The target is a bacterial 2-dehydro-3-deoxygluconokinase, an enzyme that phosphorylates a sugar acid. The site lies mainly on helices and loops toward its C-terminus, together with a short stretch from earlier in the chain.

Target sequence: MPDLYTFGEAMALFLSEDTDSVIDAKLYRRSTAGAEGNVAVAVSRLGLHAHFYTHLGQDELGTAILDDFIAEGVDVSEVKRVPEFSGTMIRNPGTTRPVEATYLRKGAAATTISPDDINLGMLHSSKWVHTTGITCAISTSAASAVEFALTKAREAKVACSLDLNIRRKLWSEAQARVVLEPLARDIDLLIGGEDEYLAIFGENDPKRALELVADRGCKIAIMTKGDQKIRYLIDGEFGEVTPPKVKAVDPVGSGDAFTGGVIAGLLSGLSAIDAIKQGSVSGARVASQFGDWAGLPTGVKGRTDPAIIAQLTGGAQ

The binder is a three-helix minibinder of 66 residues, which starts as: MNKEGFKKFFEEFVDFVIEVFEKSKIEPEKRKKLSELLLEAYKAYQEGDTVEYFEAEGEFLDTFYS

Predicted structure:
Amino acid sequence: MPDLYTFGEAMALFLSEDTDSVIDAKLYRRSTAGAEGNVAVAVSRLGLHAHFYTHLGQDELGTAILDDFIAEGVDVSEVKRVPEFSGTMIRNPGTTRPVEATYLRKGAAATTISPDDINLGMLHSSKWVHTTGITCAISTSAASAVEFALTKAREAKVACSLDLNIRRKLWSEAQARVVLEPLARDIDLLIGGEDEYLAIFGENDPKRALELVADRGCKIAIMTKGDQKIRYLIDGEFGEVTPPKVKAVDPVGSGDAFTGGVIAGLLSGLSAIDAIKQGSVSGARVASQFGDWAGLPTGVKGRTDPAIIAQLTGGAQ
Amino acid sequence: MNKEGFKKFFEEFVDFVIEVFEKSKIEPEKRKKLSELLLEAYKAYQEGDTVEYFEAEGEFLDTFYS
């Protein structure tokens, strides 16, 4: 039975490889993107059973996306193939200039997700349900699916999370507030950026904003601001965690890795603070990608071998 | 975290450390601190202590990039 049940948009990602500019790039590396799918991958890489539901096209990109999740150990056994096309994102990594993303997603397969697609048997047997504001923004039926899933998770006493995750290319802040503000009640883990708390709740002072959502029954409230301190309110206690400093190679997806690390930590019995610390390291890894090192030909050479560790540490003990 | 997931997680970190130590010009005192943090992460990995592991890896990253 899943540790995590989540659903949302998955897209083919074409990441510029030869330059940090979509205008100039001639070479792209294809992979997969999408907030809930990224969380599922992060949770799977931390050794838990992540179930991810989406709609994919009956096209080759849909098959490639599905294969990417299978390779990461994500349970995609219930993913539906639909006549609509698989969504696509084209972007630069953002190492020397801001990320510029082009989305081919209007009318794509994921927009057809509806409440009828939520597997209640799977949801009820899961330990955690994760949702995002992005899924609320892609279509009215997908927003209804998020509301339905959160309602059913609360009724079944399954822990649930909401990441505000406002994409201003998809909808205005006023539209996001109408949909997301009512959903942010009795959520076990609420995550959002400083600007997202302001947009949805009208408050940008970290302590006051987190207190507002705690008063709505949110148990763990987290506010992020890029690579800066992560602020939280847990059981009335305000605090901060400083993420590791990293050289960002590709910062996109680092927030999803943070969220996945937090959820996996909580599911593994860590304290909320230790789960946030775990999430901060997971996010830092993704932002750096261990990036300049990702193509190393080192392979699997018994890297847990004490002799290799001793060599790297100079025999220090 | 299960054993296989944690093993892979640690192996990816070791790959990063190998690259950093081979390609970066690191002051001797900083190199010593990074080595101590790698050893801490390794001991935590051997004990299955994910809390101490993520503390050590986080401090390694922060030290290297500071």

All structures and binding outcomes described here are computed predictions, not measurements. The starting design, which the model cannot place reliably on the target, serves as the current lead until a variant improves on it.

Variant 1, Met1Phe + Phe9Glu, is about as likely to bind as the start, by the model. It puts an aromatic ring at the binder's N-terminus and exchanges one in helix 1 for an acid. Neither design has a dependable placement, so there are no contacts to compare, and neither mutation is kept.

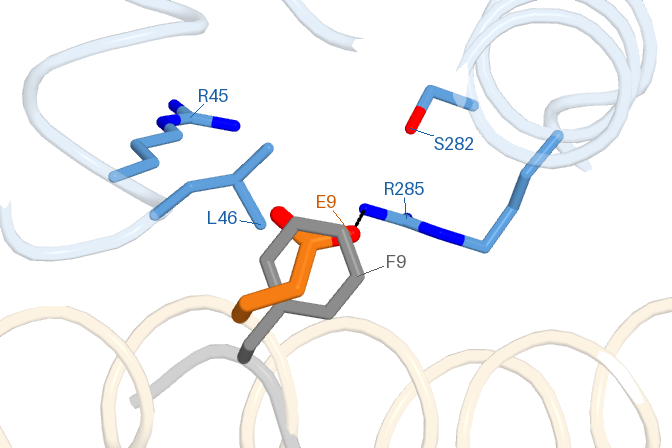
Phe9Glu, with the old side chain in gray, the new one in orange, and target Arg45, Leu46, Ser282 and Arg285 in blue. These views use one predicted model apiece and draw its polar contacts as dashes; a bond that most other predictions lack is treated as absent in the text.

Variant 2, Glu19Tyr, is predicted to bind better. The binder now takes a defined position, with the new tyrosine in helix 1 resting against target Leu296. An aromatic ring probably suits this nonpolar neighbor better than a carboxylate, which is costly to remove from water. This variant becomes the current lead.

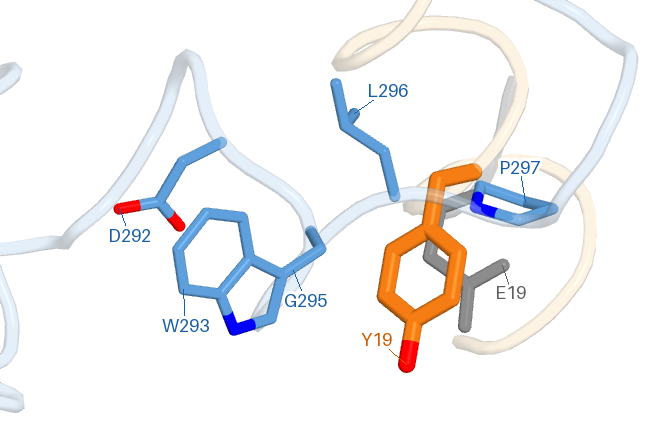
Glu19Tyr beside target Trp293, Gly295 and Leu296.

Variant 3, Ile18Leu, leaves the prediction essentially unchanged. The isoleucine in helix 1 touches target Arg303 and Leu312, while leucine retains only Leu312. The isomers are alike in size and hydrophobicity, which may make them interchangeable here. The current lead keeps Ile18.

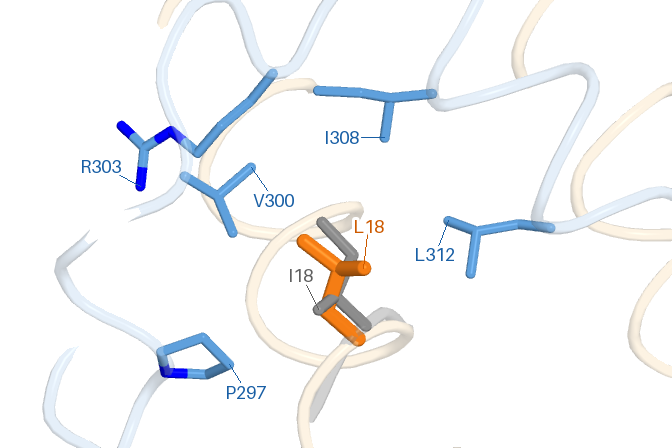
Ile18Leu with target Arg303, Ile308 and Leu312.

Variant 4, Phe10Asp, is strongly disfavored by the calculation. In the current lead, this helix 1 phenylalanine lies against target Thr304 and Ile309; with aspartate, the binder's placement becomes uncertain. A short, charged side chain presumably cannot replace the ring's nonpolar surface. The mutation is dropped.

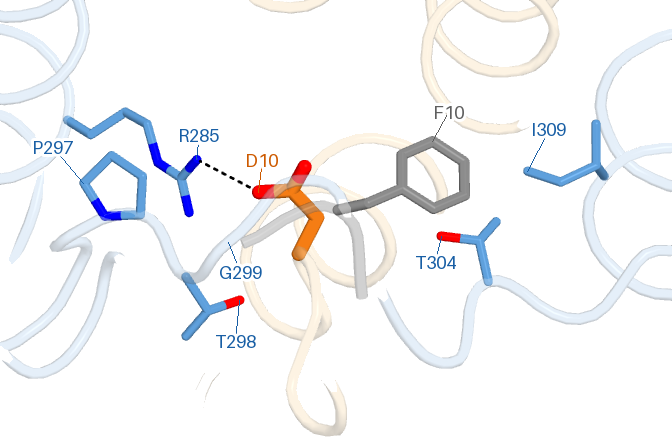
Phe10Asp near target Arg285, Thr304 and Ile309.

With Asp62Thr, variant 5 is more likely to bind, by the model. From helix 3, either residue forms a hydrogen bond to the backbone of target Lys245, but threonine also nestles against that lysine. The gain may come from its methyl group, which offers nonpolar surface alongside a polar hydroxyl. Thr62 joins the current lead.

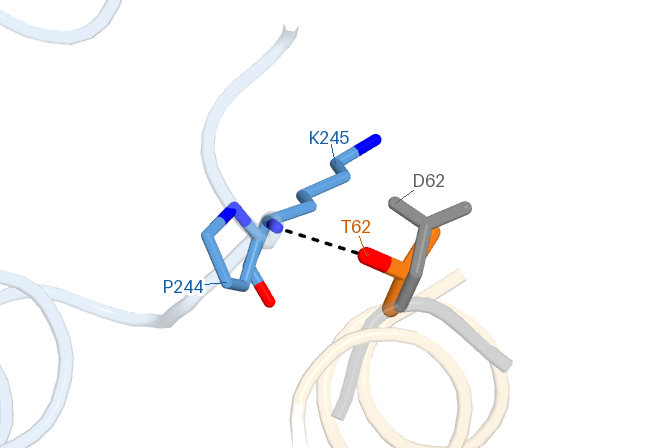
Asp62Thr next to target Pro244 and Lys245.

Variant 6, Phe9Trp, is favored by the calculation. The phenylalanine in helix 1 contacts target Leu46 and Arg285, and its backbone hydrogen-bonds to that arginine. Tryptophan preserves all of this and also reaches target Arg45 and Ser282, suggesting that the larger ring fills the space between these target helices more fully. It is carried forward.

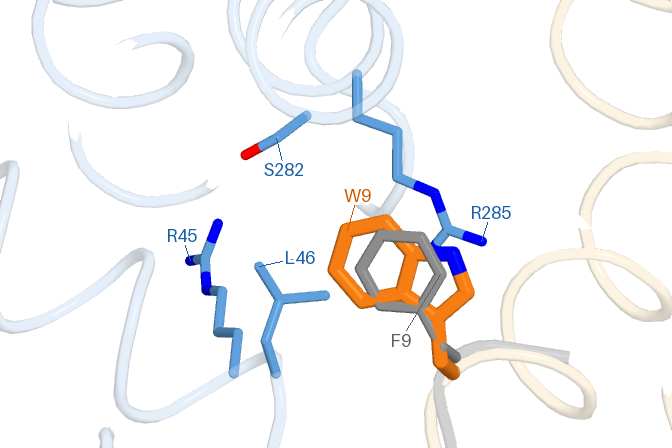
Phe9Trp among target Arg45, Leu46, Ser282 and Arg285.

Variant 7, Glu12Ser + Phe13Lys, is predicted to bind far worse. In the current lead's helix 1, Glu12 forms a salt bridge with target Arg285 and Phe13 meets target Phe290. The variant cannot be placed reliably and is discarded. Removing an acid and adding a base near an arginine could hurt, as could losing the aromatic contact, but these effects cannot be separated here.

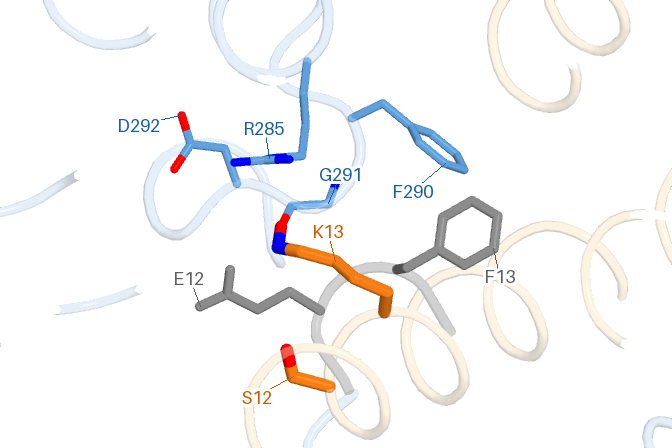
Glu12Ser + Phe13Lys with target Arg285 and Phe290.

Phe16Met makes variant 8 less likely to bind, by the model. The helix 1 phenylalanine sits against target Phe290 and Trp293, whereas methionine keeps Phe290 and trades Trp293 for Arg285. Elsewhere, binder Val20, Leu39 and Tyr65 pick up target Phe290, Gln317 and Ser288, respectively. Losing the tryptophan contact may outweigh these additions, and the current lead stands.

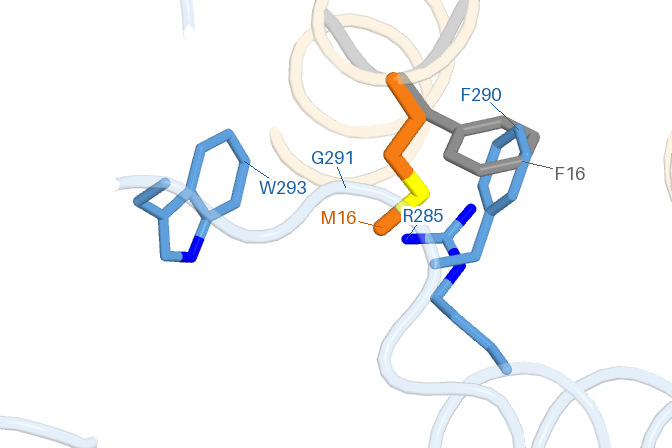
Phe16Met near target Arg285, Phe290 and Trp293.

Variant 9, Glu12Gly, is disfavored by the calculation. The salt bridge to target Arg285 gives way to a glancing contact. Binder Phe13 and Leu61 also lose target Phe290, although binder Tyr65 gains target Ser288. The missing charge pair is a likely cause, and glycine's flexibility may also loosen helix 1. The binder retains Glu12.

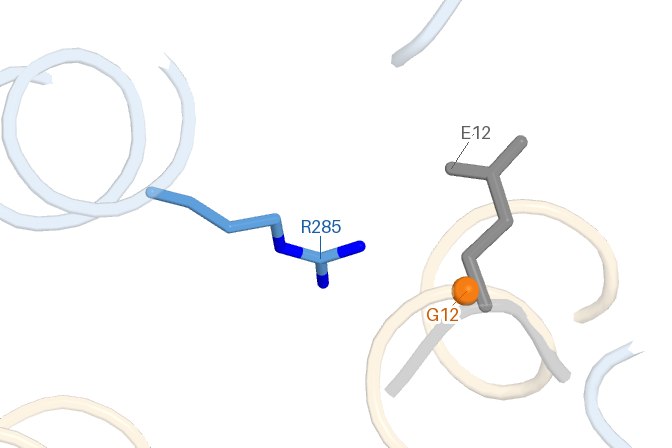
Glu12Gly beside target Arg285.

Variant 10 carries Glu55Asp + Leu61Phe, both in helix 3, and is predicted to bind better. Binder Glu55 forms a salt bridge with target Lys277 but lies close to the like-charged target Asp274; the shorter aspartate avoids that acid and only grazes the lysine. At binder position 61, phenylalanine keeps target Val246 and Phe290, gives up Pro244, and adds Ala284 and Arg285. Reduced repulsion, fuller packing or both could be responsible. The pair enters the current lead.

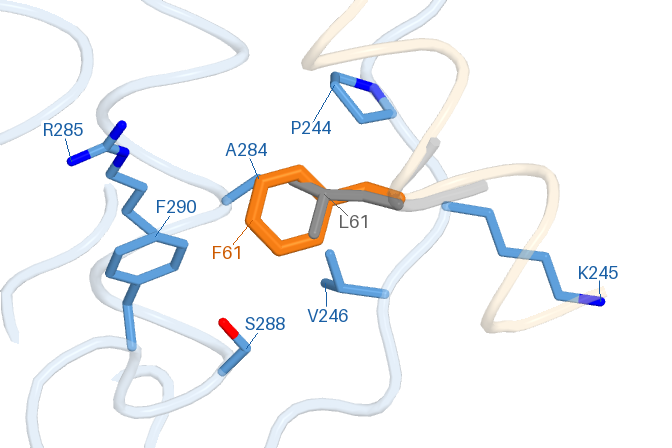
Leu61Phe among target Val246, Ala284, Arg285 and Phe290.

Variant 11, Trp9Glu + Phe61Ile, is far less likely to bind, by the model. It removes the binder's rings from target Arg45, Leu46, Ser282 and Arg285 at position 9, and from target Val246, Ala284, Arg285 and Phe290 at position 61. No dependable complex emerges, plausibly because so much packing surface is gone, though either mutation could dominate. Neither is kept.

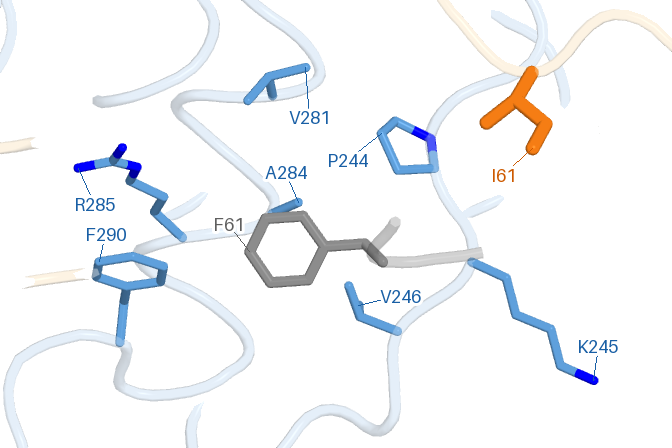
Phe61Ile, with the variant laid onto the earlier design's pose, near target Val246, Ala284, Arg285 and Phe290.

For variant 12, Asp55Tyr + Phe61Val, predicted binding is much worse. Tyrosine turns a marginal contact with target Lys277 into close packing and a hydrogen bond. Valine, however, reaches only target Pro244 in place of the phenylalanine's partners. Binder Glu11 also loses target Thr304, and binder Val14 loses target Arg303 and Ile309. A small side chain at position 61 may unseat the binder, but the tyrosine could contribute too. Both are dropped.

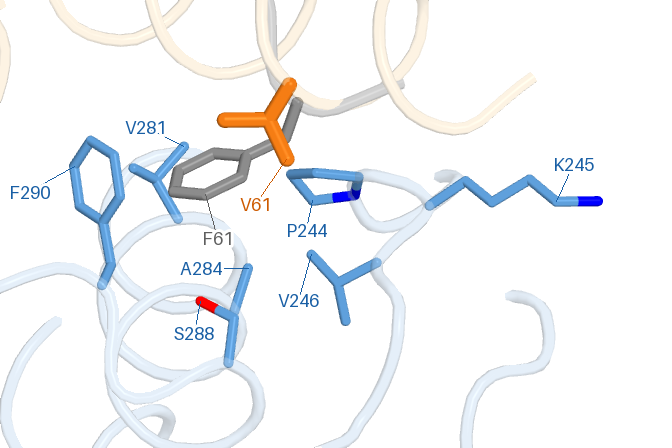
Phe61Val with target Pro244, Val246, Ala284 and Phe290.

Variant 13, Gly5Ala + Phe16Met, is favored by the calculation. In helix 1, glycine lightly brushes target Gly47, and alanine, a better helix former, also skims target Arg45 and Leu46. Methionine this time keeps target Trp293, adds a hydrogen bond to it through its own backbone, and exchanges target Phe290 for Arg285. Binder Val20 and Phe61 also reach that tryptophan, and binder Tyr65 hydrogen-bonds to target Asp292. Meanwhile, binder Phe61 leaves target Phe290, and binder Met1 loses its backbone hydrogen bond to target Ser268.

Why does methionine fare differently than in variant 8? The gathering of contacts around target Trp293 may matter, but Gly5Ala and the intervening helix 3 mutations both alter its setting, so no single mutation can take the credit. This variant becomes the current lead.

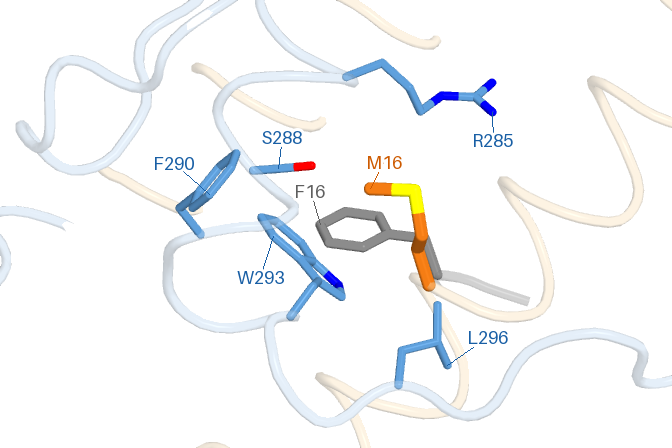
Phe16Met among target Arg285, Ser288, Phe290 and Trp293.

Variant 14, Leu38Glu + Glu57Asp, is predicted to bind far worse. In the current lead, Leu38 of helix 2 rests on target Leu312 and Thr313, while Glu57 of helix 3 touches target Val281 and forms a salt bridge with target Arg285. The variant has no reliable placement and is set aside. A charge probably suits the leucine's niche poorly, and aspartate may be too short for the salt bridge, but neither change is tested alone.

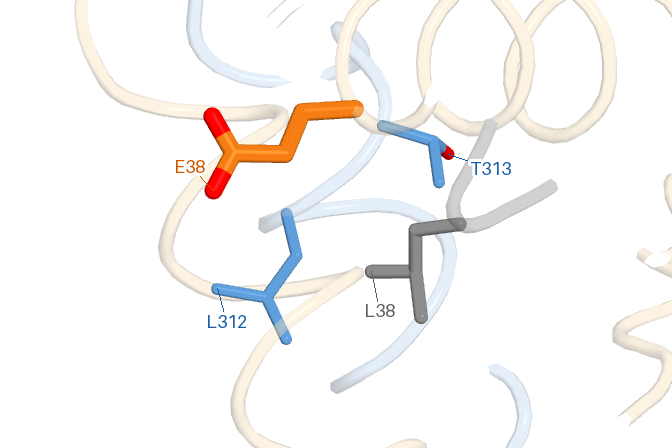
Leu38Glu, with the variant laid onto the earlier design's pose, beside target Leu312 and Thr313.

The best design overall is variant 13, which carries Gly5Ala + Phe9Trp + Phe16Met + Glu19Tyr + Glu55Asp + Leu61Phe + Asp62Thr. It is predicted to bind far better than the start, and its interface is modelled with confidence.

Final sequence: MNKEAFKKWFEEFVDMVIYVFEKSKIEPEKRKKLSELLLEAYKAYQEGDTVEYFDAEGEFFTTFYS

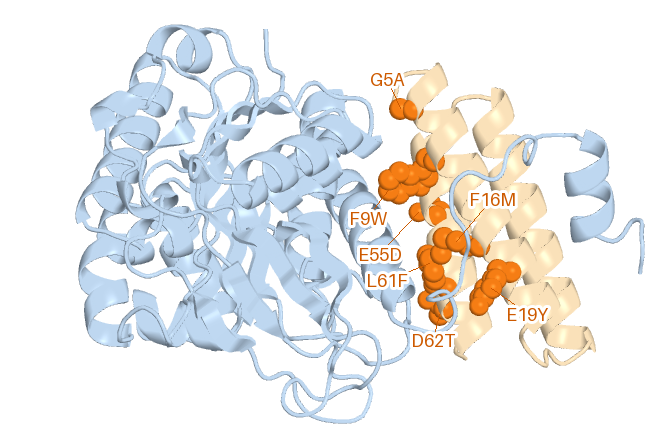
The final complex, with the target in pale blue, the binder in pale orange, and side chains that differ from the start as orange spheres.

Against this target, the predictions favor broad nonpolar contact from binder helices 1 and 3, supported by helix 2. The clearest evidence comes from single mutations. These favor tryptophan at binder position 9, against target Leu46 and Arg285; phenylalanine at 10, against target Thr304 and Ile309; and tyrosine at 19, against target Leu296. They also favor glutamate at 12, paired with target Arg285, and threonine at 62, which combines packing and hydrogen bonding at target Lys245. Binder position 18 accepts isoleucine or leucine.

Paired mutations give more tentative support to binder Phe61, Leu38 and Glu57. Binder Asp55 is favored together with Phe61, and Met16 only alongside Ala5, in a design where it stays in touch with target Trp293. The calculations argue against acids at binder positions 10 and 19 and against removing the acid at 12. Less certainly, they also argue against charges at 9, 13 and 38, and against beta-branched side chains in place of the ring at 61.